Side-chain swaps in a nanobody against a hemerythrin-like protein

The target was a hemerythrin-like domain-containing protein from Neisseriaceae.

Target sequence: MSFIQWTLDLATGFDDIDEQHQQLINCINKFYDADQTKDRDLIAKALQELIDCTTDHFHKEEQMLEEAGYHLLEQHKKVHLNFLSRMATYQNRFENGDDIGEELLNLLEGWLFRHIRINDHGYVEPVKKAGIR

Starting nanobody, numbered sequentially along the chain: QVQLQESGGGLVQPGGSLRLSCAASGFTLRGYIMSWVRQAPGEGREWVSYINAFSGSTYYARSVKGRFTIARDNVKNTLYLLMDSLKSDDTAVYYCARHDPDGEDEDDFAHWGQGTQVTVSS

Predicted complex (target, then binder):
Amino acid sequence: MSFIQWTLDLATGFDDIDEQHQQLINCINKFYDADQTKDRDLIAKALQELIDCTTDHFHKEEQMLEEAGYHLLEQHKKVHLNFLSRMATYQNRFENGDDIGEELLNLLEGWLFRHIRINDHGYVEPVKKAGIR
Amino acid sequence: QVQLQESGGGLVQPGGSLRLSCAASGFTLRGYIMSWVRQAPGEGREWVSYINAFSGSTYYARSVKGRFTIARDNVKNTLYLLMDSLKSDDTAVYYCARHDPDGEDEDDFAHWGQGTQVTVSS
């Protein structure tokens, strides 16, 4: 049914962040559905929406970490920006006519779970200590 | 060869405006995430703004949102930073950067410009 399913082990405990992660998963699943159609116009639209959704989430998360004074904020931003640049590389290949769906979906699945479970969970205790929910 | 060249910096009074330019050669700006980053004397680099590849969606640091505008001219292959309501805290060297996913250090951008100095002082 869906390509990626939300599971409770992904939850950080911050309501806004967890909602954003669920929205990101929805955008990934929408891209998966579009890729199955092989309609390049639908794929292009879903790809752009996914990139925008990801970028918006990263920016919002980074704002929360900045307000909390998170000591690894700059390292966290680097992880985000590197991933966005990888997505831009796939978008460029798609614009040049490549079929990128399988490669991008594999990247998204592998990276997303690793990032949430490792990088995002790493900030949970420091941000709670700063009094942010 | 990829090159980025910033210009448009200078001395400006508080409340003033300035437009920074970043001329790109050797690649098409539209296909890359492009950033403005600044560094004040004795400080680390601070991200200011970026523009996404293709769609051109824009994002801003909290300290500059509502005052600065990043823009891209695909015909001239030039990135801009339009700075309004300038404050003394905006004094810094401003760099444009192309973000590459293969970057391996803290400055993940493979290609940086030389920077342009902006000084906000009465």

Binding was never measured; every structure and outcome described here came from computational prediction.

1. Serine in place of the nanobody's Phe54, together with tyrosine in place of His99, was predicted to be very unfavorable to binding. Phe54 in CDR2 had rested against target Gln91, Asn92 and Glu95, and His99 in CDR3 against target Leu81. The variant could not be placed reliably on the target, and neither swap could be blamed alone. The starting design remained the template, the best design so far and the basis for the next round.

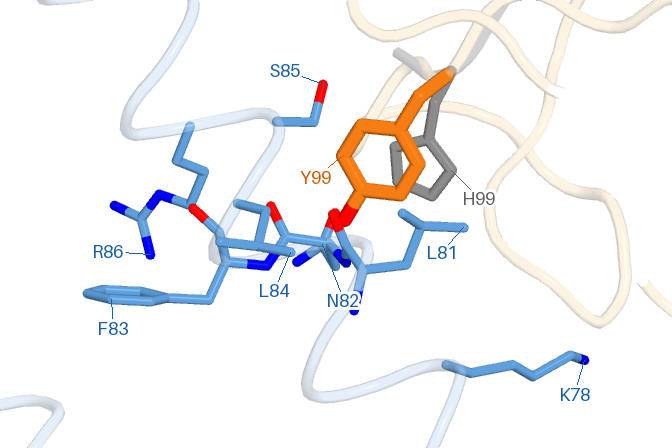
Tyrosine (orange) in place of His99 (gray), with the variant laid onto the earlier pose near target Leu81, Asn82 and Ser85 (blue). Each close-up shows one of several predicted models, with close polar atoms joined by dashes; the text follows the consensus of the predictions, so the two can differ.

2. With histidine in place of Ser55, the predicted verdict for binding was essentially no change. This CDR2 position stayed against target Gln48, but its hydrogen bond moved from Gln48 to target Asp52. Elsewhere, the backbone of nanobody Tyr60 lost its hydrogen bond to target His59. Gains and losses apparently balanced, and the template was kept.

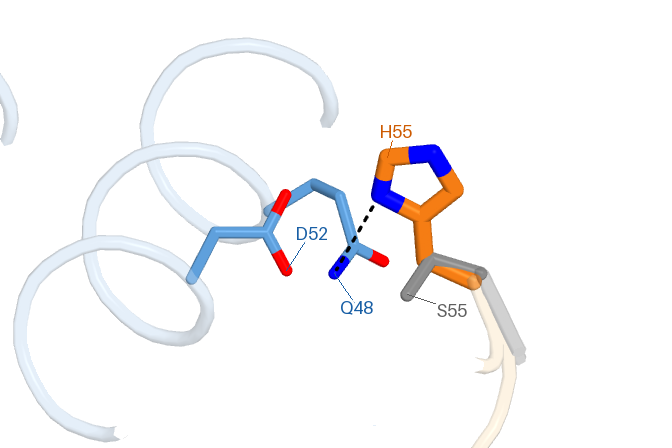
Histidine in place of Ser55, beside target Gln48 and Asp52.

3. Valine in place of Ile33 drew a prediction of worse binding. Ile33 in CDR1 had leaned on target Leu84, whereas the variant had no dependable pose. Valine is one carbon smaller and may have filled this hydrophobic contact less fully. The template retained isoleucine.

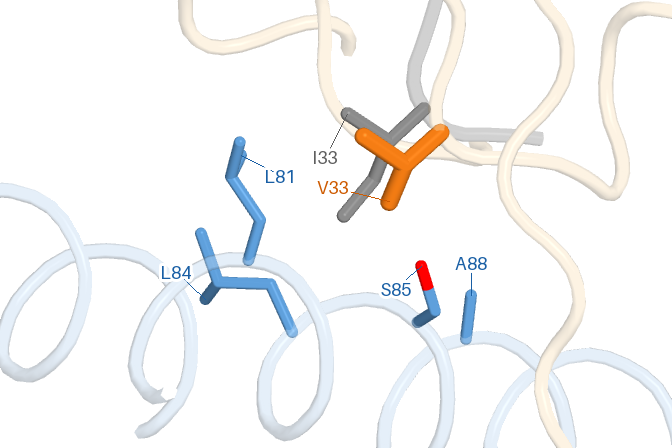
Valine in place of Ile33, near target Leu81, Leu84, Ser85 and Ala88.

4. Tryptophan in place of His99 seemed, in the model, highly unfavorable to binding. Histidine had fitted against target Leu81, and no convincing arrangement emerged with tryptophan. This single swap suggested that the site lacked room for a larger ring or needed histidine's particular polarity, either of which would also fit round 1. His99 stayed.

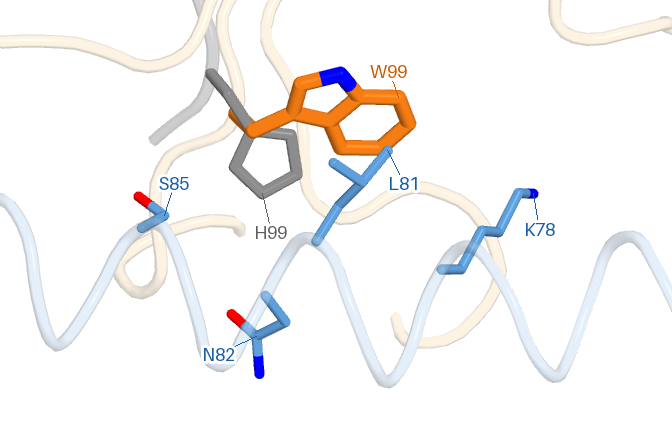
Tryptophan in place of His99, near target Lys78, Leu81, Asn82 and Ser85.

5. When glutamate was introduced in place of Asn52, the computed verdict for binding was impairment. Asn52 in CDR2 had hydrogen-bonded to target Thr55, but the variant's position on the target was uncertain. A negative charge may have been unwelcome so near the target's acidic Asp52 and Asp56. The swap was dropped.

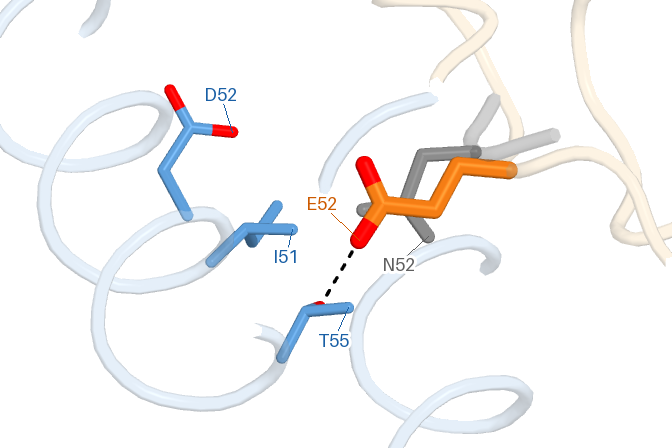
Glutamate in place of nanobody Asn52, near target Ile51, Asp52 and Thr55.

6. For tyrosine in place of Asp100, the predicted call was far worse binding. Asp100 in CDR3 had only grazed target Ser85, and the variant gave no trustworthy pose, so the contacts did not explain a loss this large. The template was unchanged.

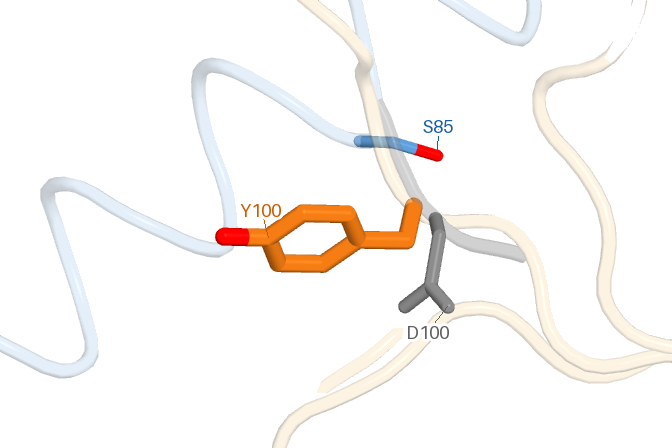
Tyrosine in place of Asp100, beside target Ser85.

7. Lysine in place of Gly31 and valine in place of Ile33 together seemed inconsequential for predicted binding. Gly31 in CDR1 had scarcely reached target Ala88 and Asn92, whereas lysine lay against Asn92 and hydrogen-bonded to it. Val33 still met target Leu84. Nanobody Tyr50 gained packing with target Leu81 and Leu84, while nanobody Trp47, Ser55 and Tyr59 each lost some. Since valine alone had hurt, lysine plausibly offset its cost. The pair was not adopted.

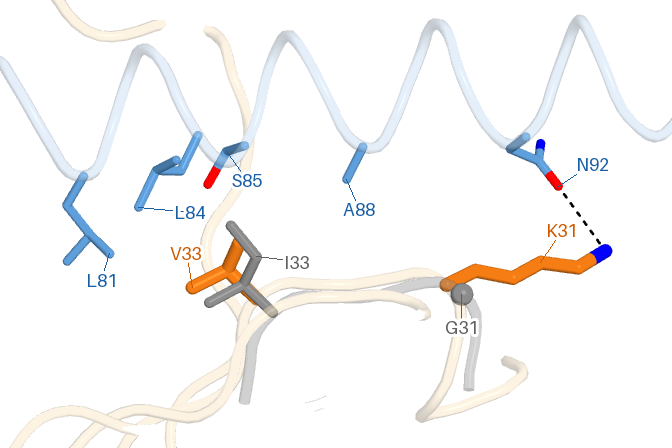
Valine in place of Ile33 and lysine in place of Gly31, near target Leu84, Ala88 and Asn92.

8. With arginine in place of Ser57 and histidine in place of Asp102, the modelled verdict for binding was improvement. Ser57 in CDR2 had hydrogen-bonded to target Asp52; arginine lay along that residue and formed a salt bridge with target Asp56. In CDR3, a glancing contact with target Asn82 became packing and a backbone hydrogen bond. Nanobody Ser55 and Tyr59 also gained hydrogen bonds to the same aspartates, though Tyr60 lost its bond to target His59. A positive charge probably suited this acidic patch, but the swaps were not tested separately. Both entered the template.

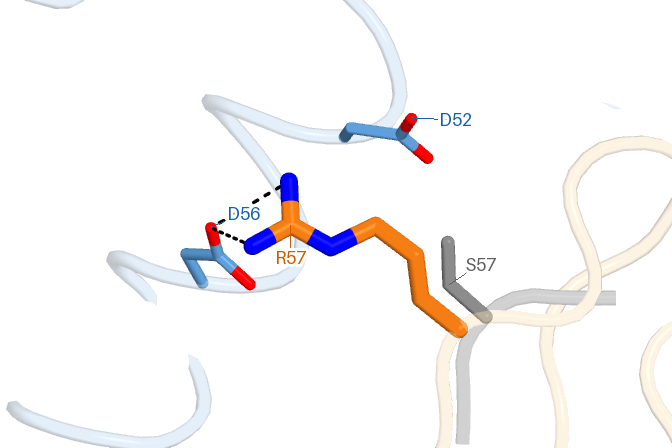
Arginine in place of Ser57, beside target Asp52 and Asp56.

9. Lysine in place of Gly31, this time alone, drew a prediction of better binding. In this template glycine had offered target Asn92 a backbone hydrogen bond. Lysine instead packed against Asn92, and neighboring nanobody Arg30 gained a salt bridge with target Glu95. The long side chain likely covered surface that glycine could not reach. Lys31 was carried forward.

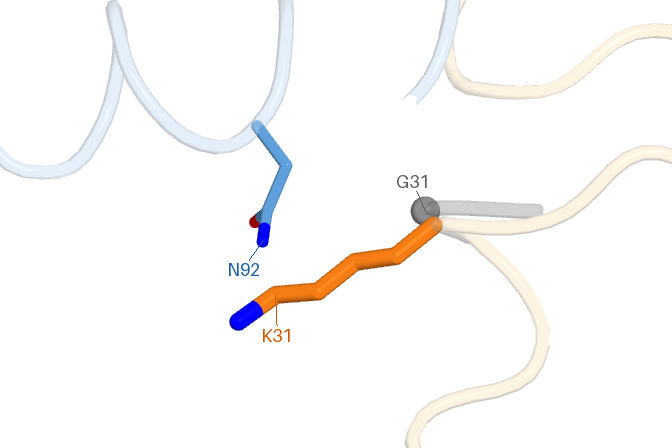
Lysine in place of Gly31, beside target Asn92.

10. Leucine in place of Asn52, arginine in place of Phe54 and glutamine in place of Tyr59, all in CDR2, seemed favorable to predicted binding. Leu52 gave up a hydrogen bond to target Thr55 but nestled against both Thr55 and Leu84. Arg54 kept phenylalanine's contact with target Gln91, hydrogen-bonded to Asn92 and formed a salt bridge with Glu95, while nanobody Arg30 lost its own bridge there. Gln59 traded tyrosine's broader contacts for packing and a hydrogen bond at target His59. The set may have matched the surface's hydrophobic and polar parts more closely, although no single swap could be credited. All three joined the template.

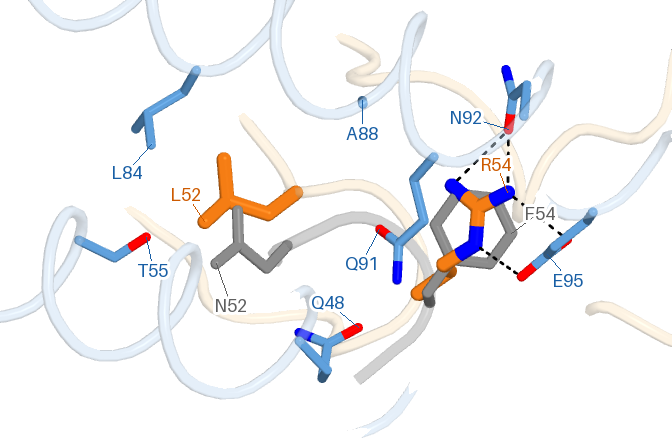
Arginine in place of Phe54 and leucine in place of Asn52, near target Thr55, Leu84, Gln91, Asn92 and Glu95.

11. With histidine in place of Tyr32, tyrosine in place of Arg54 and leucine in place of Pro101, the predicted verdict for binding was severe impairment. Tyr54 preserved the hydrogen bond to target Asn92 but, being uncharged, could not form the salt bridge with Glu95. His32 in CDR1 lost a faint contact with target Asn92, and Leu101 in CDR3 met target Ser85 and Arg86 as proline had. Losing the charge or proline's rigidity may have mattered, and a new salt bridge from nanobody Arg57 to target Asp52 did not compensate. The template stood.

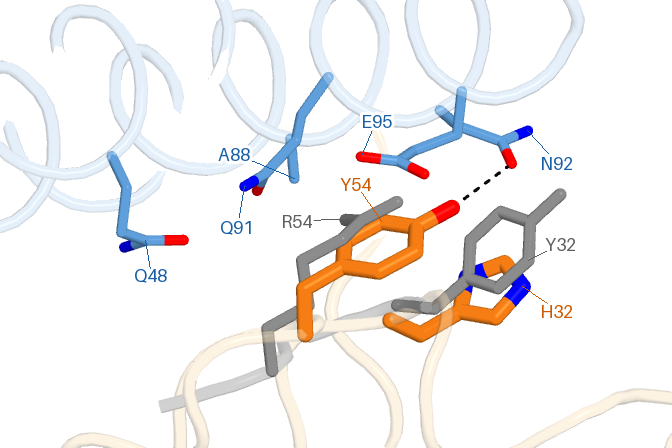
Tyrosine in place of Arg54 and histidine in place of Tyr32, near target Gln91, Asn92 and Glu95.

12. For serine in place of Leu52, isoleucine in place of Arg54 and glutamate in place of His99, the computed call was far worse binding. The swaps removed side chains that had engaged target Leu84, Glu95 and Leu81, respectively. Polar groups facing leucines and a hydrocarbon facing a glutamate were plausible mismatches, but without a reliable pose the cause stayed unresolved. None was kept.

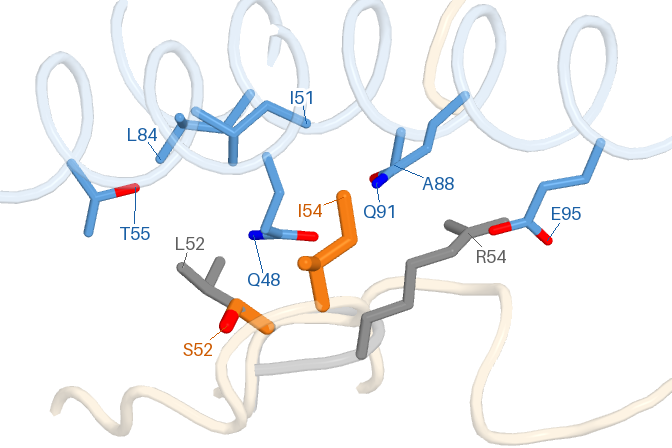
Isoleucine in place of Arg54 and serine in place of Leu52, with the variant laid onto the earlier pose near target Thr55, Leu84, Gln91 and Glu95.

13. Glutamine in place of Arg54 with methionine in place of His99 appeared very unfavorable to modelled binding. Glutamine lacked the charge that had paired with target Glu95, and methionine lacked the ring that had rested on target Leu81. The variant found no well-defined position, and either loss could have been responsible. Both swaps were discarded.

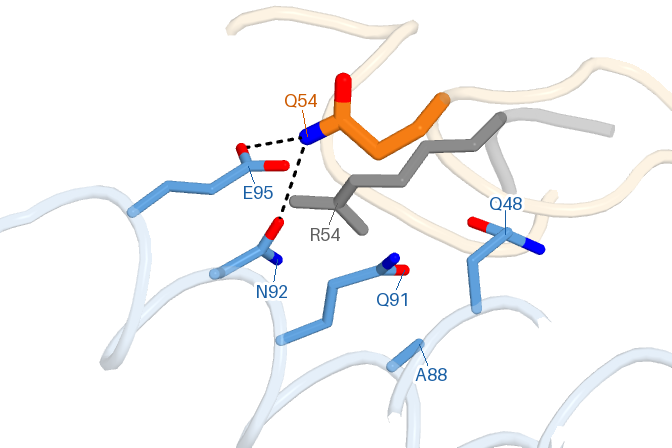
Glutamine in place of Arg54, near target Gln91, Asn92 and Glu95.

14. When asparagine was introduced in place of Lys31 and tyrosine in place of His102, the predicted verdict for binding was impairment. Asn31 retained the packing and backbone hydrogen bond at target Asn92, but not the salt bridge that Lys31 by now made with target Glu95. Neither residue at position 102 touched the target consistently. The lost charge was therefore the likelier cause, though it was not isolated. The template was retained.

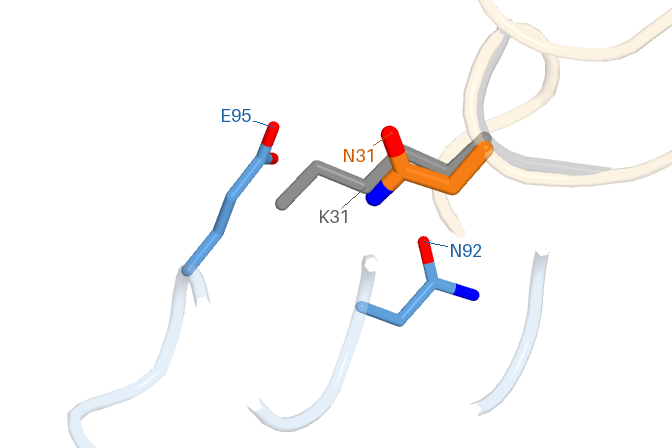
Asparagine in place of Lys31, beside target Asn92 and Glu95.

15. Histidine in place of Tyr32 with isoleucine in place of Leu52 drew a prediction of worse binding. His32 merely brushed target Asn92, as tyrosine had. Ile52 still reached target Leu84 but no longer Thr55, and nanobody Gln59 lost its hydrogen bond to target His59. Isoleucine branches closer to the backbone and may have fitted less well, although His32 could also have contributed. Neither swap was adopted.

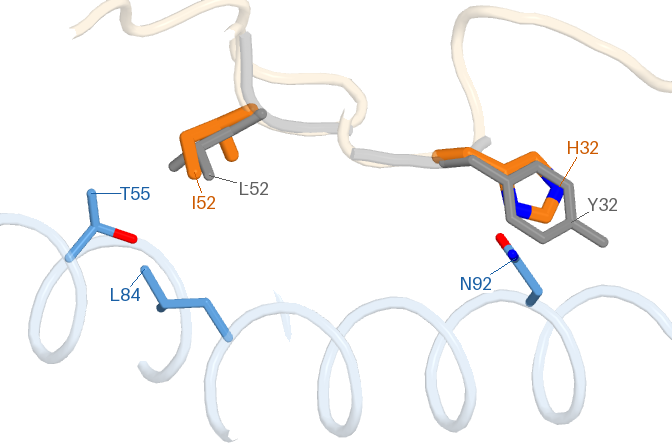
Isoleucine in place of Leu52 and histidine in place of Tyr32, near target Thr55, Leu84 and Asn92.

16. Isoleucine in place of Ser55, tyrosine in place of Arg57 and arginine in place of Thr58 seemed strongly unfavorable to predicted binding. The nanobody shifted on the target. Ser55 had skimmed target Gln48 and Asp52, whereas Ile55 met Ile51, Leu84 and Ala88. Tyr57 lacked the salt bridge to target Asp56, instead hydrogen-bonding to Glu62 and touching Thr55, Leu81 and Leu84. Position 58 made no lasting contact either way. Meanwhile nanobody Lys31 parted from target Asn92, and Ile33 from target Leu84. The new contacts apparently could not replace the old ones, and the template stayed.

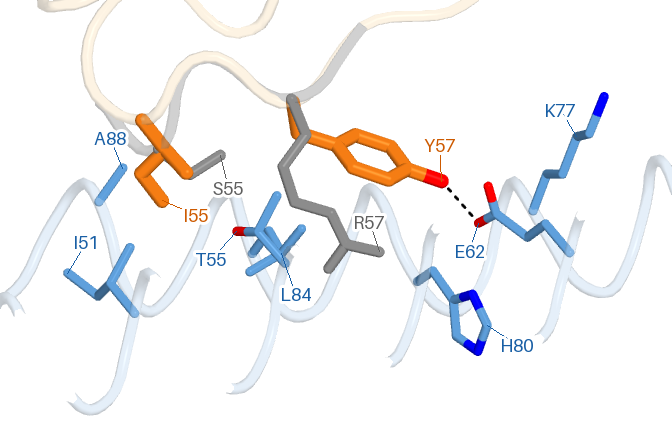
Tyrosine in place of Arg57 and isoleucine in place of Ser55, with the old nanobody laid onto the new pose near target Ile51, Thr55, Glu62, Leu84 and Ala88.

The best design was the template from round 10, carrying Lys31, Leu52, Arg54, Arg57, Gln59 and His102. It was predicted to bind far better than the starting nanobody, with moderate confidence in the modelled interface.

Final sequence: QVQLQESGGGLVQPGGSLRLSCAASGFTLRKYIMSWVRQAPGEGREWVSYILARSGRTQYARSVKGRFTIARDNVKNTLYLLMDSLKSDDTAVYYCARHDPHGEDEDDFAHWGQGTQVTVSS

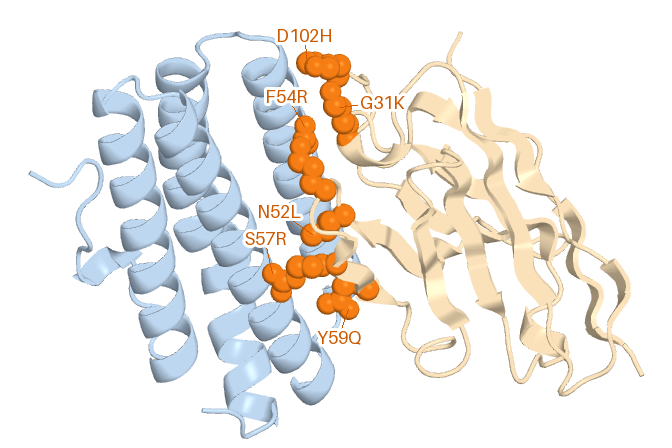
The whole final complex, with the target pale blue, the nanobody pale orange and the side chains that differ from the start as orange spheres.

On this helical face of the target, the predictions favored a snug hydrophobic center flanked by positive charges. In the center, nanobody Ile33, Tyr50, Leu52 and His99 covered target Leu81 and Leu84, while Pro101 rested on target Ser85 and Arg86. Around it, long basic side chains met the target's acids: Lys31 and Arg54 paired with Glu95 and also engaged Asn92, Arg57 paired with Asp56, and framework Arg62 with Glu66. Nanobody Tyr50 and Gln59 supplied hydrogen bonds to target His59. Of the adopted swaps, only Lys31 was supported by a test on its own.

Single swaps argued against shortening Ile33 to valine, enlarging His99 to tryptophan, putting glutamate at position 52 or replacing Asp100 with tyrosine. Every variant that replaced His99 fared far worse. So did those that gave up Arg54 or Arg57, although always alongside other swaps. The predictions thus favored preserving the shapes of the central side chains and keeping lysine or arginine within reach of the target's acidic patches.